# Stepwise swaps in a minibinder against a Chryseobacterium DUF3997 protein

The target is a DUF3997 domain-containing protein from Chryseobacterium, or possibly one domain of it.

Target sequence: MKNFIYYLCLLFIISCKNNYEEEFISRYSNYDFSNYQGKEIYVRGFSSRNFPIIFLENVQNNNFIRLTINYNKQSKSIIDVEESYPKDSLKKNSKVNVNNQLKKLTTDFIDMNIYYLKVDSLGNIYVKPSAEEYSPVIGKFISEEYRKKIFVKSISLENGWYKEIND

Starting binder: DESPEDRLYRALRKEARKVAKELIPGDSKEAKLERWALVRDALKYLEVNNPPTPAAVRRVVEELARQ

Every structure and binding effect described here is a model's prediction, not an experimental measurement.

## 1. K32→N

The swap K32→N, in the binder's second helix, is predicted to weaken binding. Lysine forms a salt bridge with target E132 and lies against E133. Asparagine reaches both but offers only a neutral hydrogen bond to E132, so this acidic loop probably prefers a positive partner. Binder L38 and L64 also lose touch with target R44. The starting design remains the parent sequence.

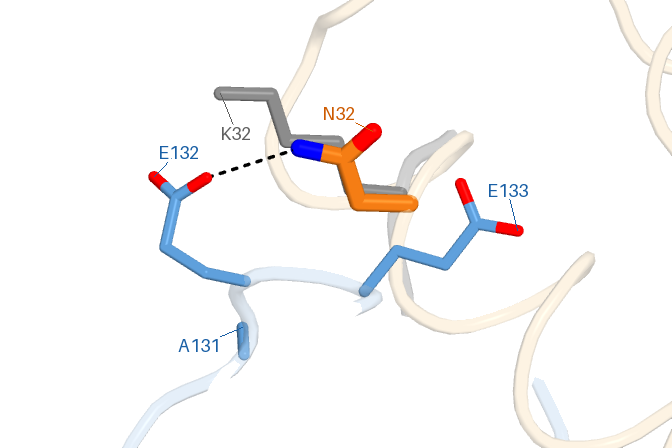
K32→N beside target A131, E132 and E133, with the old side chain gray, the new one orange and target residues blue. In every panel, a dashed line is a polar contact in that particular model; a bond that most other predictions lack is treated as absent in the text.

## 2. V48→I

V48→I, farther along helix 2, is predicted to be tolerated, with no real gain. Valine rests against target K87, and the larger isoleucine also reaches F64. That extra hydrophobic contact apparently counts for little, and V48 stays.

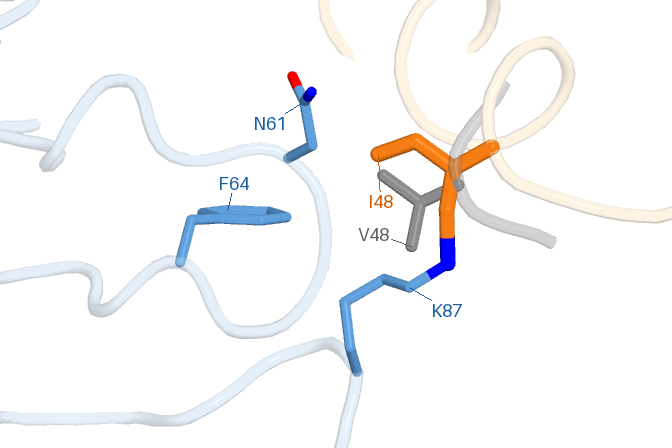
V48→I with target N61, F64 and K87.

## 3. E30→I and L33→P

Together, E30→I and L33→P are predicted to be severely damaging. In the parent sequence both helix 2 residues touch target F46, and L33 also meets Y115 and A131. The variant cannot be placed reliably on the target. Proline is a natural suspect, since it removes leucine's hydrophobic bulk and disrupts helical hydrogen bonding, but the paired swaps leave the cause open. Neither is kept.

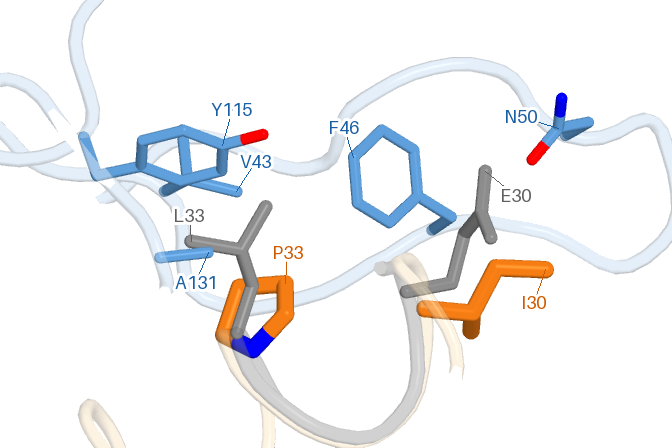
L33→P and E30→I near target F46, Y115 and A131.

## 4. L38→R

L38→R is far inferior by the score. This helix 2 leucine lies against target R44, and with arginine the model finds no dependable bound arrangement. Repulsion between neighboring positive charges is a plausible cause. L38 is retained.

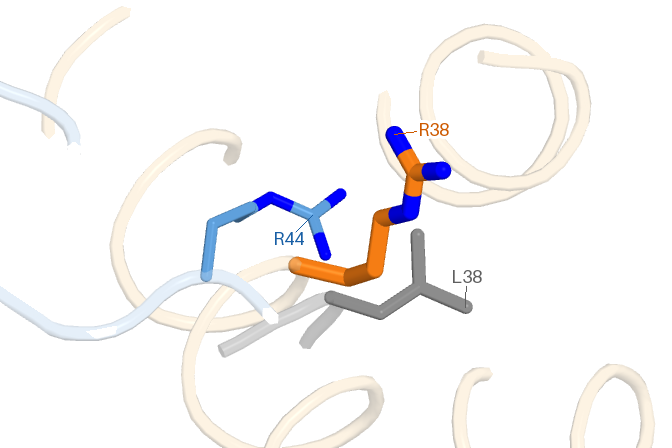
L38→R next to target R44.

## 5. D41→M

With D41→M in helix 2, predicted binding is essentially unchanged. Aspartate forms salt bridges with target R44 and R66 but sits close to the like-charged E57. Methionine replaces this mixed electrostatic arrangement with nonpolar contact against target Y42, R44 and F55, while binder L38 slips away from R44. The gains and losses seem to cancel, and the parent sequence stands.

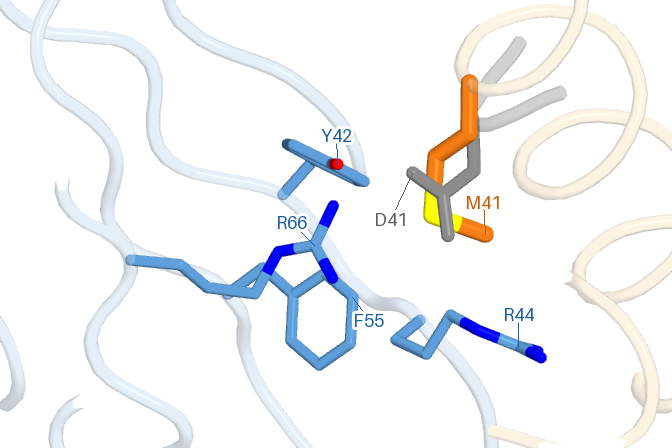
D41→M among target Y42, R44, F55 and R66.

## 6. R40→H

R40→H, also in helix 2, is predicted to strengthen binding. Arginine makes a salt bridge with target E40, hydrogen-bonds to Y42 and leans on both Y42 and Y116. Histidine keeps contact with these tyrosines and hydrogen-bonds to target E40, although binder L38 loses its contact with target R44. A compact ring may suit this aromatic site better than a long, flexible chain. This variant becomes the parent sequence.

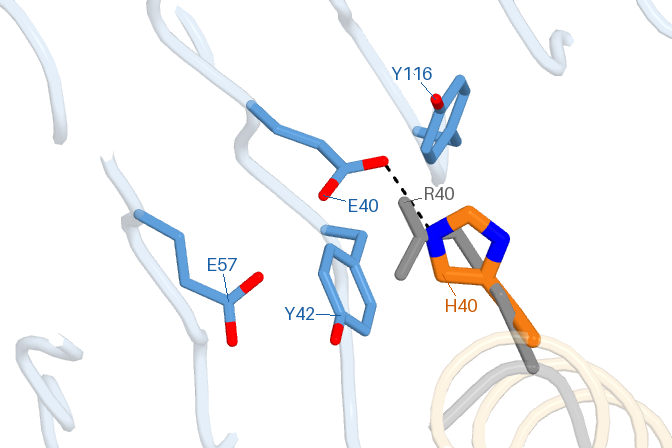
R40→H with target E40, Y42, E57 and Y116.

## 7. D41→M with H40 in place

On the new parent sequence, D41→M is predicted to be advantageous. Methionine again trades the salt bridges and the nearby like charge for contact with target Y42, R44 and F55. This time binder Y45 also meets target K87 and binder Q67 hydrogen-bonds to target R66, while binder W36 loses target E133.

The only sequence difference from variant 5 is H40, so the value of methionine appears to depend on its neighbor. M41 is carried forward.

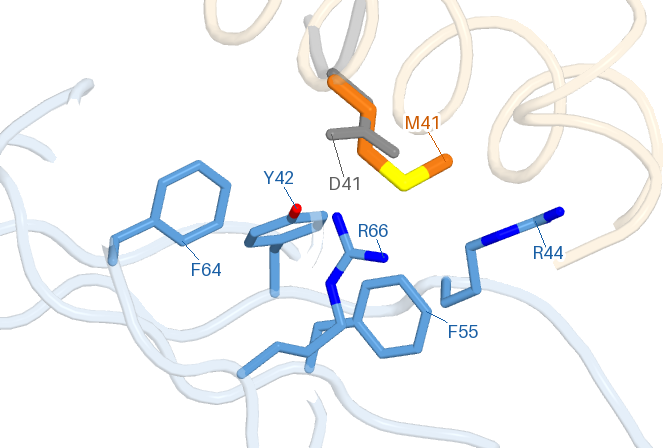
D41→M with target Y42, R44, F55, F64 and R66.

## 8. H40→N

H40→N is predicted to weaken binding sharply. Histidine bonds to target E40 and fits against Y42 and Y116, whereas asparagine only grazes E40 and Y116. Binder W36 also comes away from target Y42. Since arginine and histidine both reach the tyrosines, the likely lesson is that this position needs enough bulk as well as polarity. H40 stays.

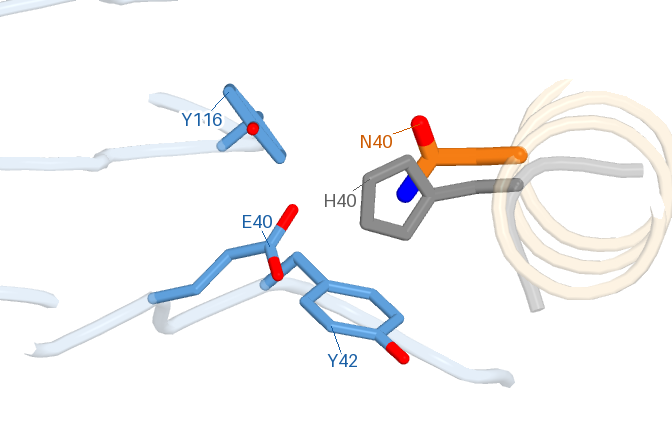
H40→N beside target E40, Y42 and Y116.

## 9. K44→L

The helix 2 swap K44→L is inferior by the score. Lysine forms salt bridges with target E40 and E57, hydrogen-bonds to the backbone of N58 and touches N61 and F64. Leucine keeps only F64, and binder Y45 loses target K87. A hydrophobic side chain is probably a poor substitute for a positive charge beside these glutamates, and the swap is dropped.

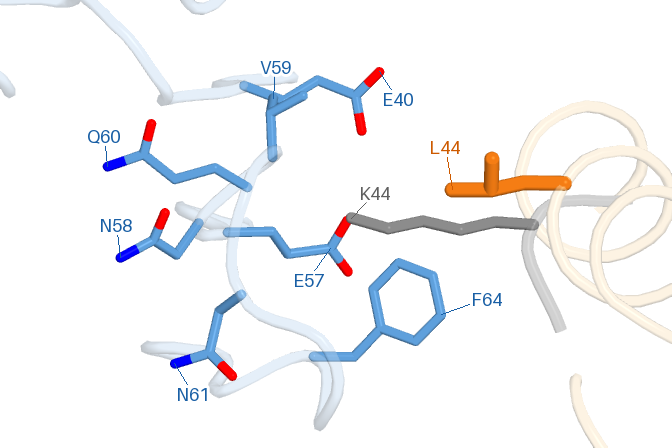
K44→L near target E40, E57, N58, N61 and F64.

## 10. V48→E and L64→A

The combination of V48→E and L64→A is predicted to strengthen binding. Valine only brushes target N62 and K87, while glutamate forms a salt bridge with K87. In helix 3, the hydrogen bond from binder position 64 to target R44 uses the backbone and survives the change to alanine. Binder Y45 gains a hydrogen bond to target R66.

The new charge pair is an attractive explanation, but neither swap is tested alone, so the credit cannot be assigned. Both enter the parent sequence.

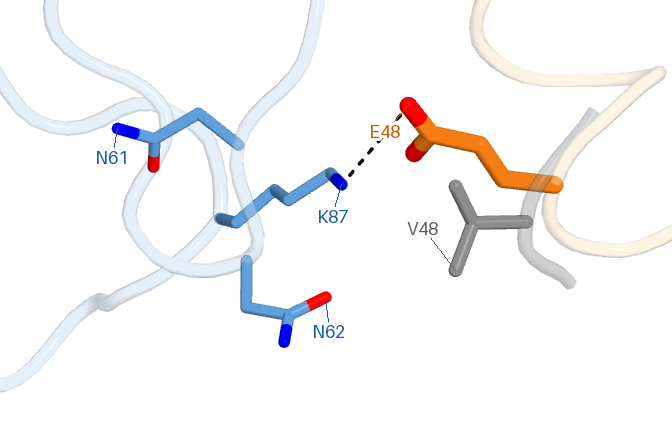
V48→E with target N61, N62 and K87.

## 11. R10→Y

R10→Y, in helix 1, leaves the design about level by the score. Arginine touches D167 at the target's C-terminus, while tyrosine just skims N166. This peripheral contact seems to contribute little, and the swap is not adopted.

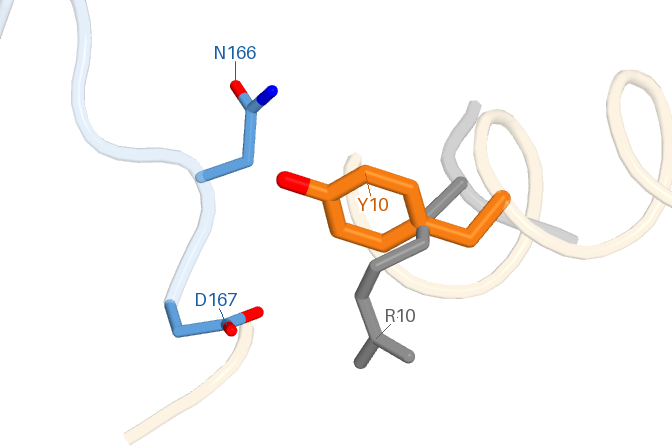
R10→Y near target N166 and D167.

## 12. A56→N

A56→N is predicted to be neutral. Neither residue makes lasting contact with the target from this helix 3 position, which fits the lack of effect. The parent sequence keeps A56.

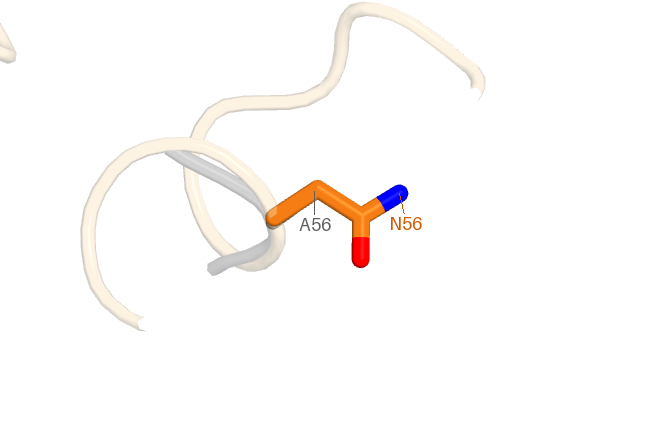
A56→N, with no target residue close enough to be drawn.

## 13. R10→H

R10→H is predicted to be tolerated, without benefit. Like tyrosine, histidine gives up target D167 for a glancing contact with N166. Neither ring appears to find a useful partner, so R10 remains.

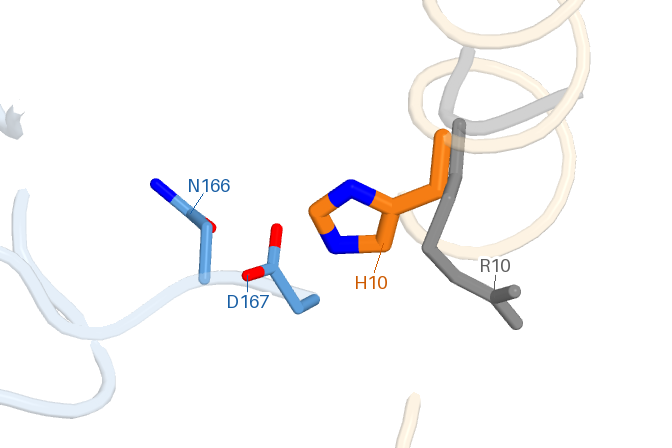
R10→H near target N166 and D167.

## 14. P54→I

P54→I, in helix 3, is superior by the score. Neither proline nor isoleucine has a steady target contact, and the only contact change is that binder M41 leaves target R44. The contacts do not explain the gain; an effect on the binder's own fold is one possibility. I54 joins the parent sequence.

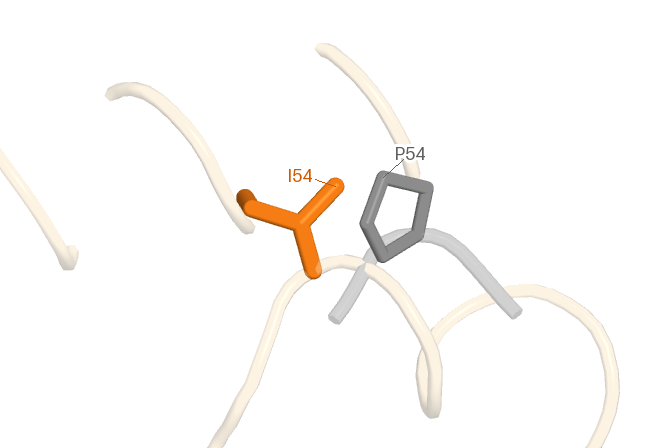
P54→I, with no target residue near enough to show.

## 15. R17→K and H40→R

Making R17→K and H40→R together is predicted to weaken binding. In helix 1, lysine preserves arginine's contact with target Y134. At binder position 40, arginine restores the salt bridge with target E40 and still touches Y116, but both it and binder W36 lose target Y42. Variant 6 suggests that removing histidine is responsible, though a contribution from K17 cannot be excluded. Both swaps are discarded.

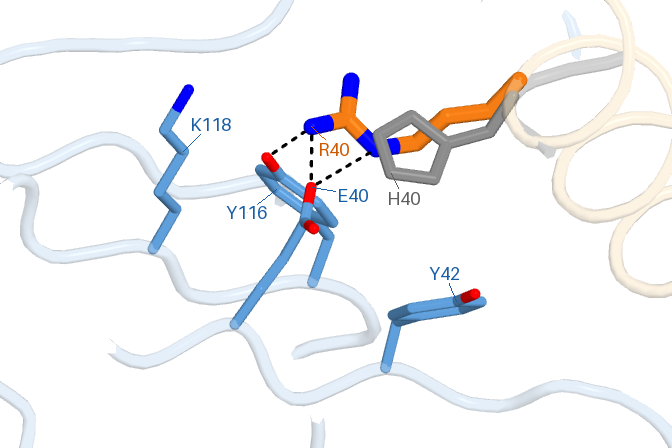
H40→R with target E40, Y42, Y116 and K118.

## 16. R10→E

R10→E makes no appreciable difference to predicted binding. In this parent sequence R10 has no persistent target contact, and glutamate makes none either. Elsewhere, binder M41 regains target R44 and binder E34 loses a hydrogen bond to the backbone of target F46. Tolerance of even a charge reversal suggests that position 10 matters little, and it is left as arginine.

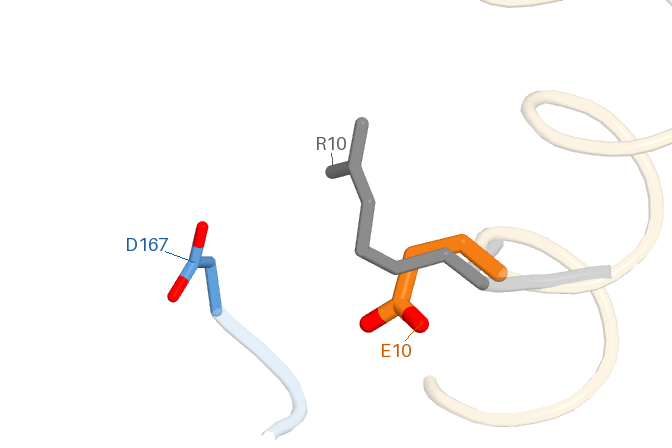
R10→E near target D167.

## 17. A37→E

A37→E is predicted to be highly damaging. Alanine sits in the middle of helix 2, close against target Y42 and R44, and the glutamate variant yields no trustworthy complex. Although a nearby arginine could in principle pair with glutamate, there is probably too little room for a longer, charged side chain. A37 is kept.

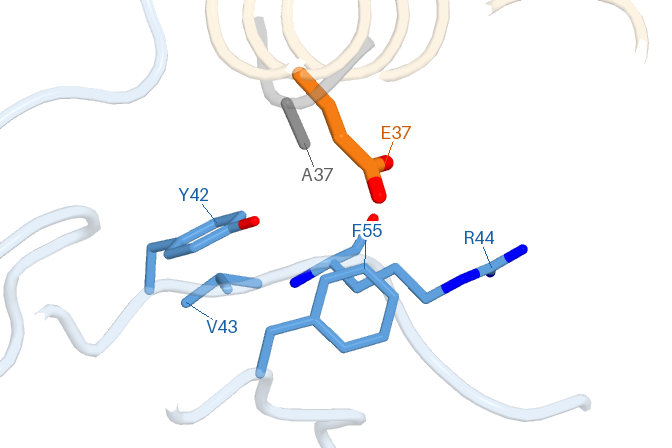
A37→E against target Y42, V43, R44 and F55.

## 18. K44→P

K44→P is predicted to weaken binding. The salt bridges to target E40 and E57 disappear, and proline makes no stable contact in their place. Binder Y45 loses its hydrogen bond to target R66, though binder M41 regains target R44. Proline may strain the helix, but the similar outcome with leucine points to the missing charge as a shared cause. Lysine stays.

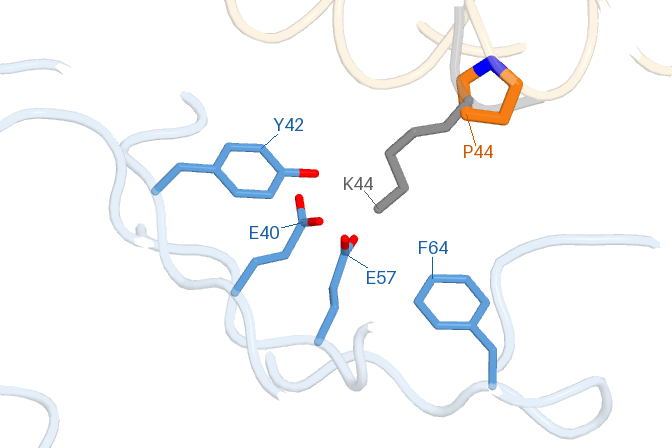
K44→P with target E40, Y42, E57 and F64.

## 19. A37→P

A37→P is inferior by the score. Proline still touches target Y42 and R44, which fits the idea that a compact residue is easier to accommodate than glutamate. Binder M41 picks up target R44, and binder K44 and Y45 meet target F64. However, binder K29 loses target Y115 and A131, including its hydrogen bond to the tyrosine. Proline may bend helix 2 enough to lift that end away, and the swap is not carried forward.

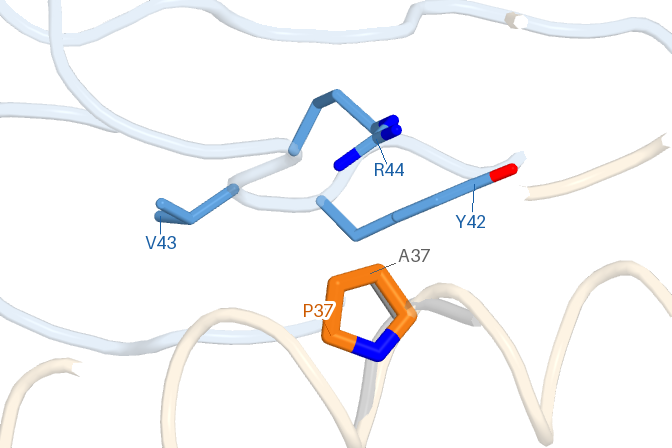
A37→P beside target Y42, V43 and R44.

## The resulting design

The best design is variant 14, which carries R40→H, D41→M, V48→E, P54→I and L64→A. It is far superior to the starting binder by the score, and its interface is predicted with confidence.

Final binder: DESPEDRLYRALRKEARKVAKELIPGDSKEAKLERWALVHMALKYLEENNPPTIAAVRRVVEEAARQ

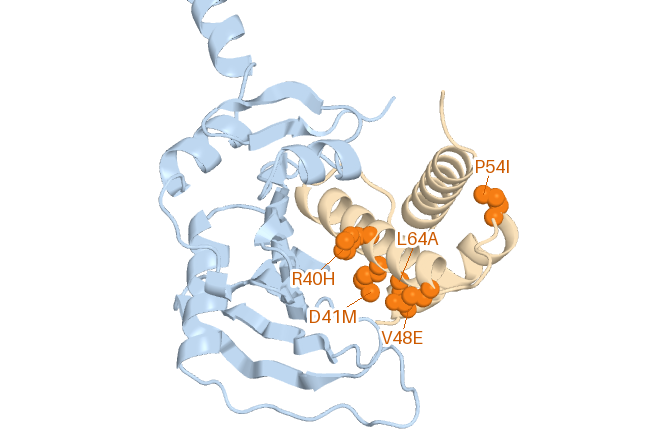
The whole final complex, with the target pale blue, the binder pale orange and the side chains that differ from the start as orange spheres.

## What the predictions favor for this target

The predictions favor an unbroken helix 2 laid across the target's strands, with hydrophobic and aromatic side chains at its center. Binder L33 meets target F46, Y115 and A131, and binder W36, never swapped, meets target Y42, Y116 and K128. Position 37 does best as a small alanine against target Y42 and R44. At position 40, histidine is preferred to arginine and strongly preferred to asparagine, apparently because it combines tyrosine contact with a hydrogen bond to target E40. With H40 present, methionine is favored at 41, against target Y42 and F55.

Around this center, the models favor complementary charges: binder K32 for target E132, and binder K44 for target E40 and E57. Binder E48 pairs with target K87, though its benefit is seen only alongside A64. Binder R35 likewise pairs with target E133 but is untested. Away from the interface, isoleucine is favored at 54 for unclear reasons, while positions 10 and 56 accept the swaps tried.

The changes to avoid are proline within helix 2, a large charged residue at 37, arginine at 38 beside target R44, a short side chain at 40, and loss of the positive charge at binder positions 32 or 44.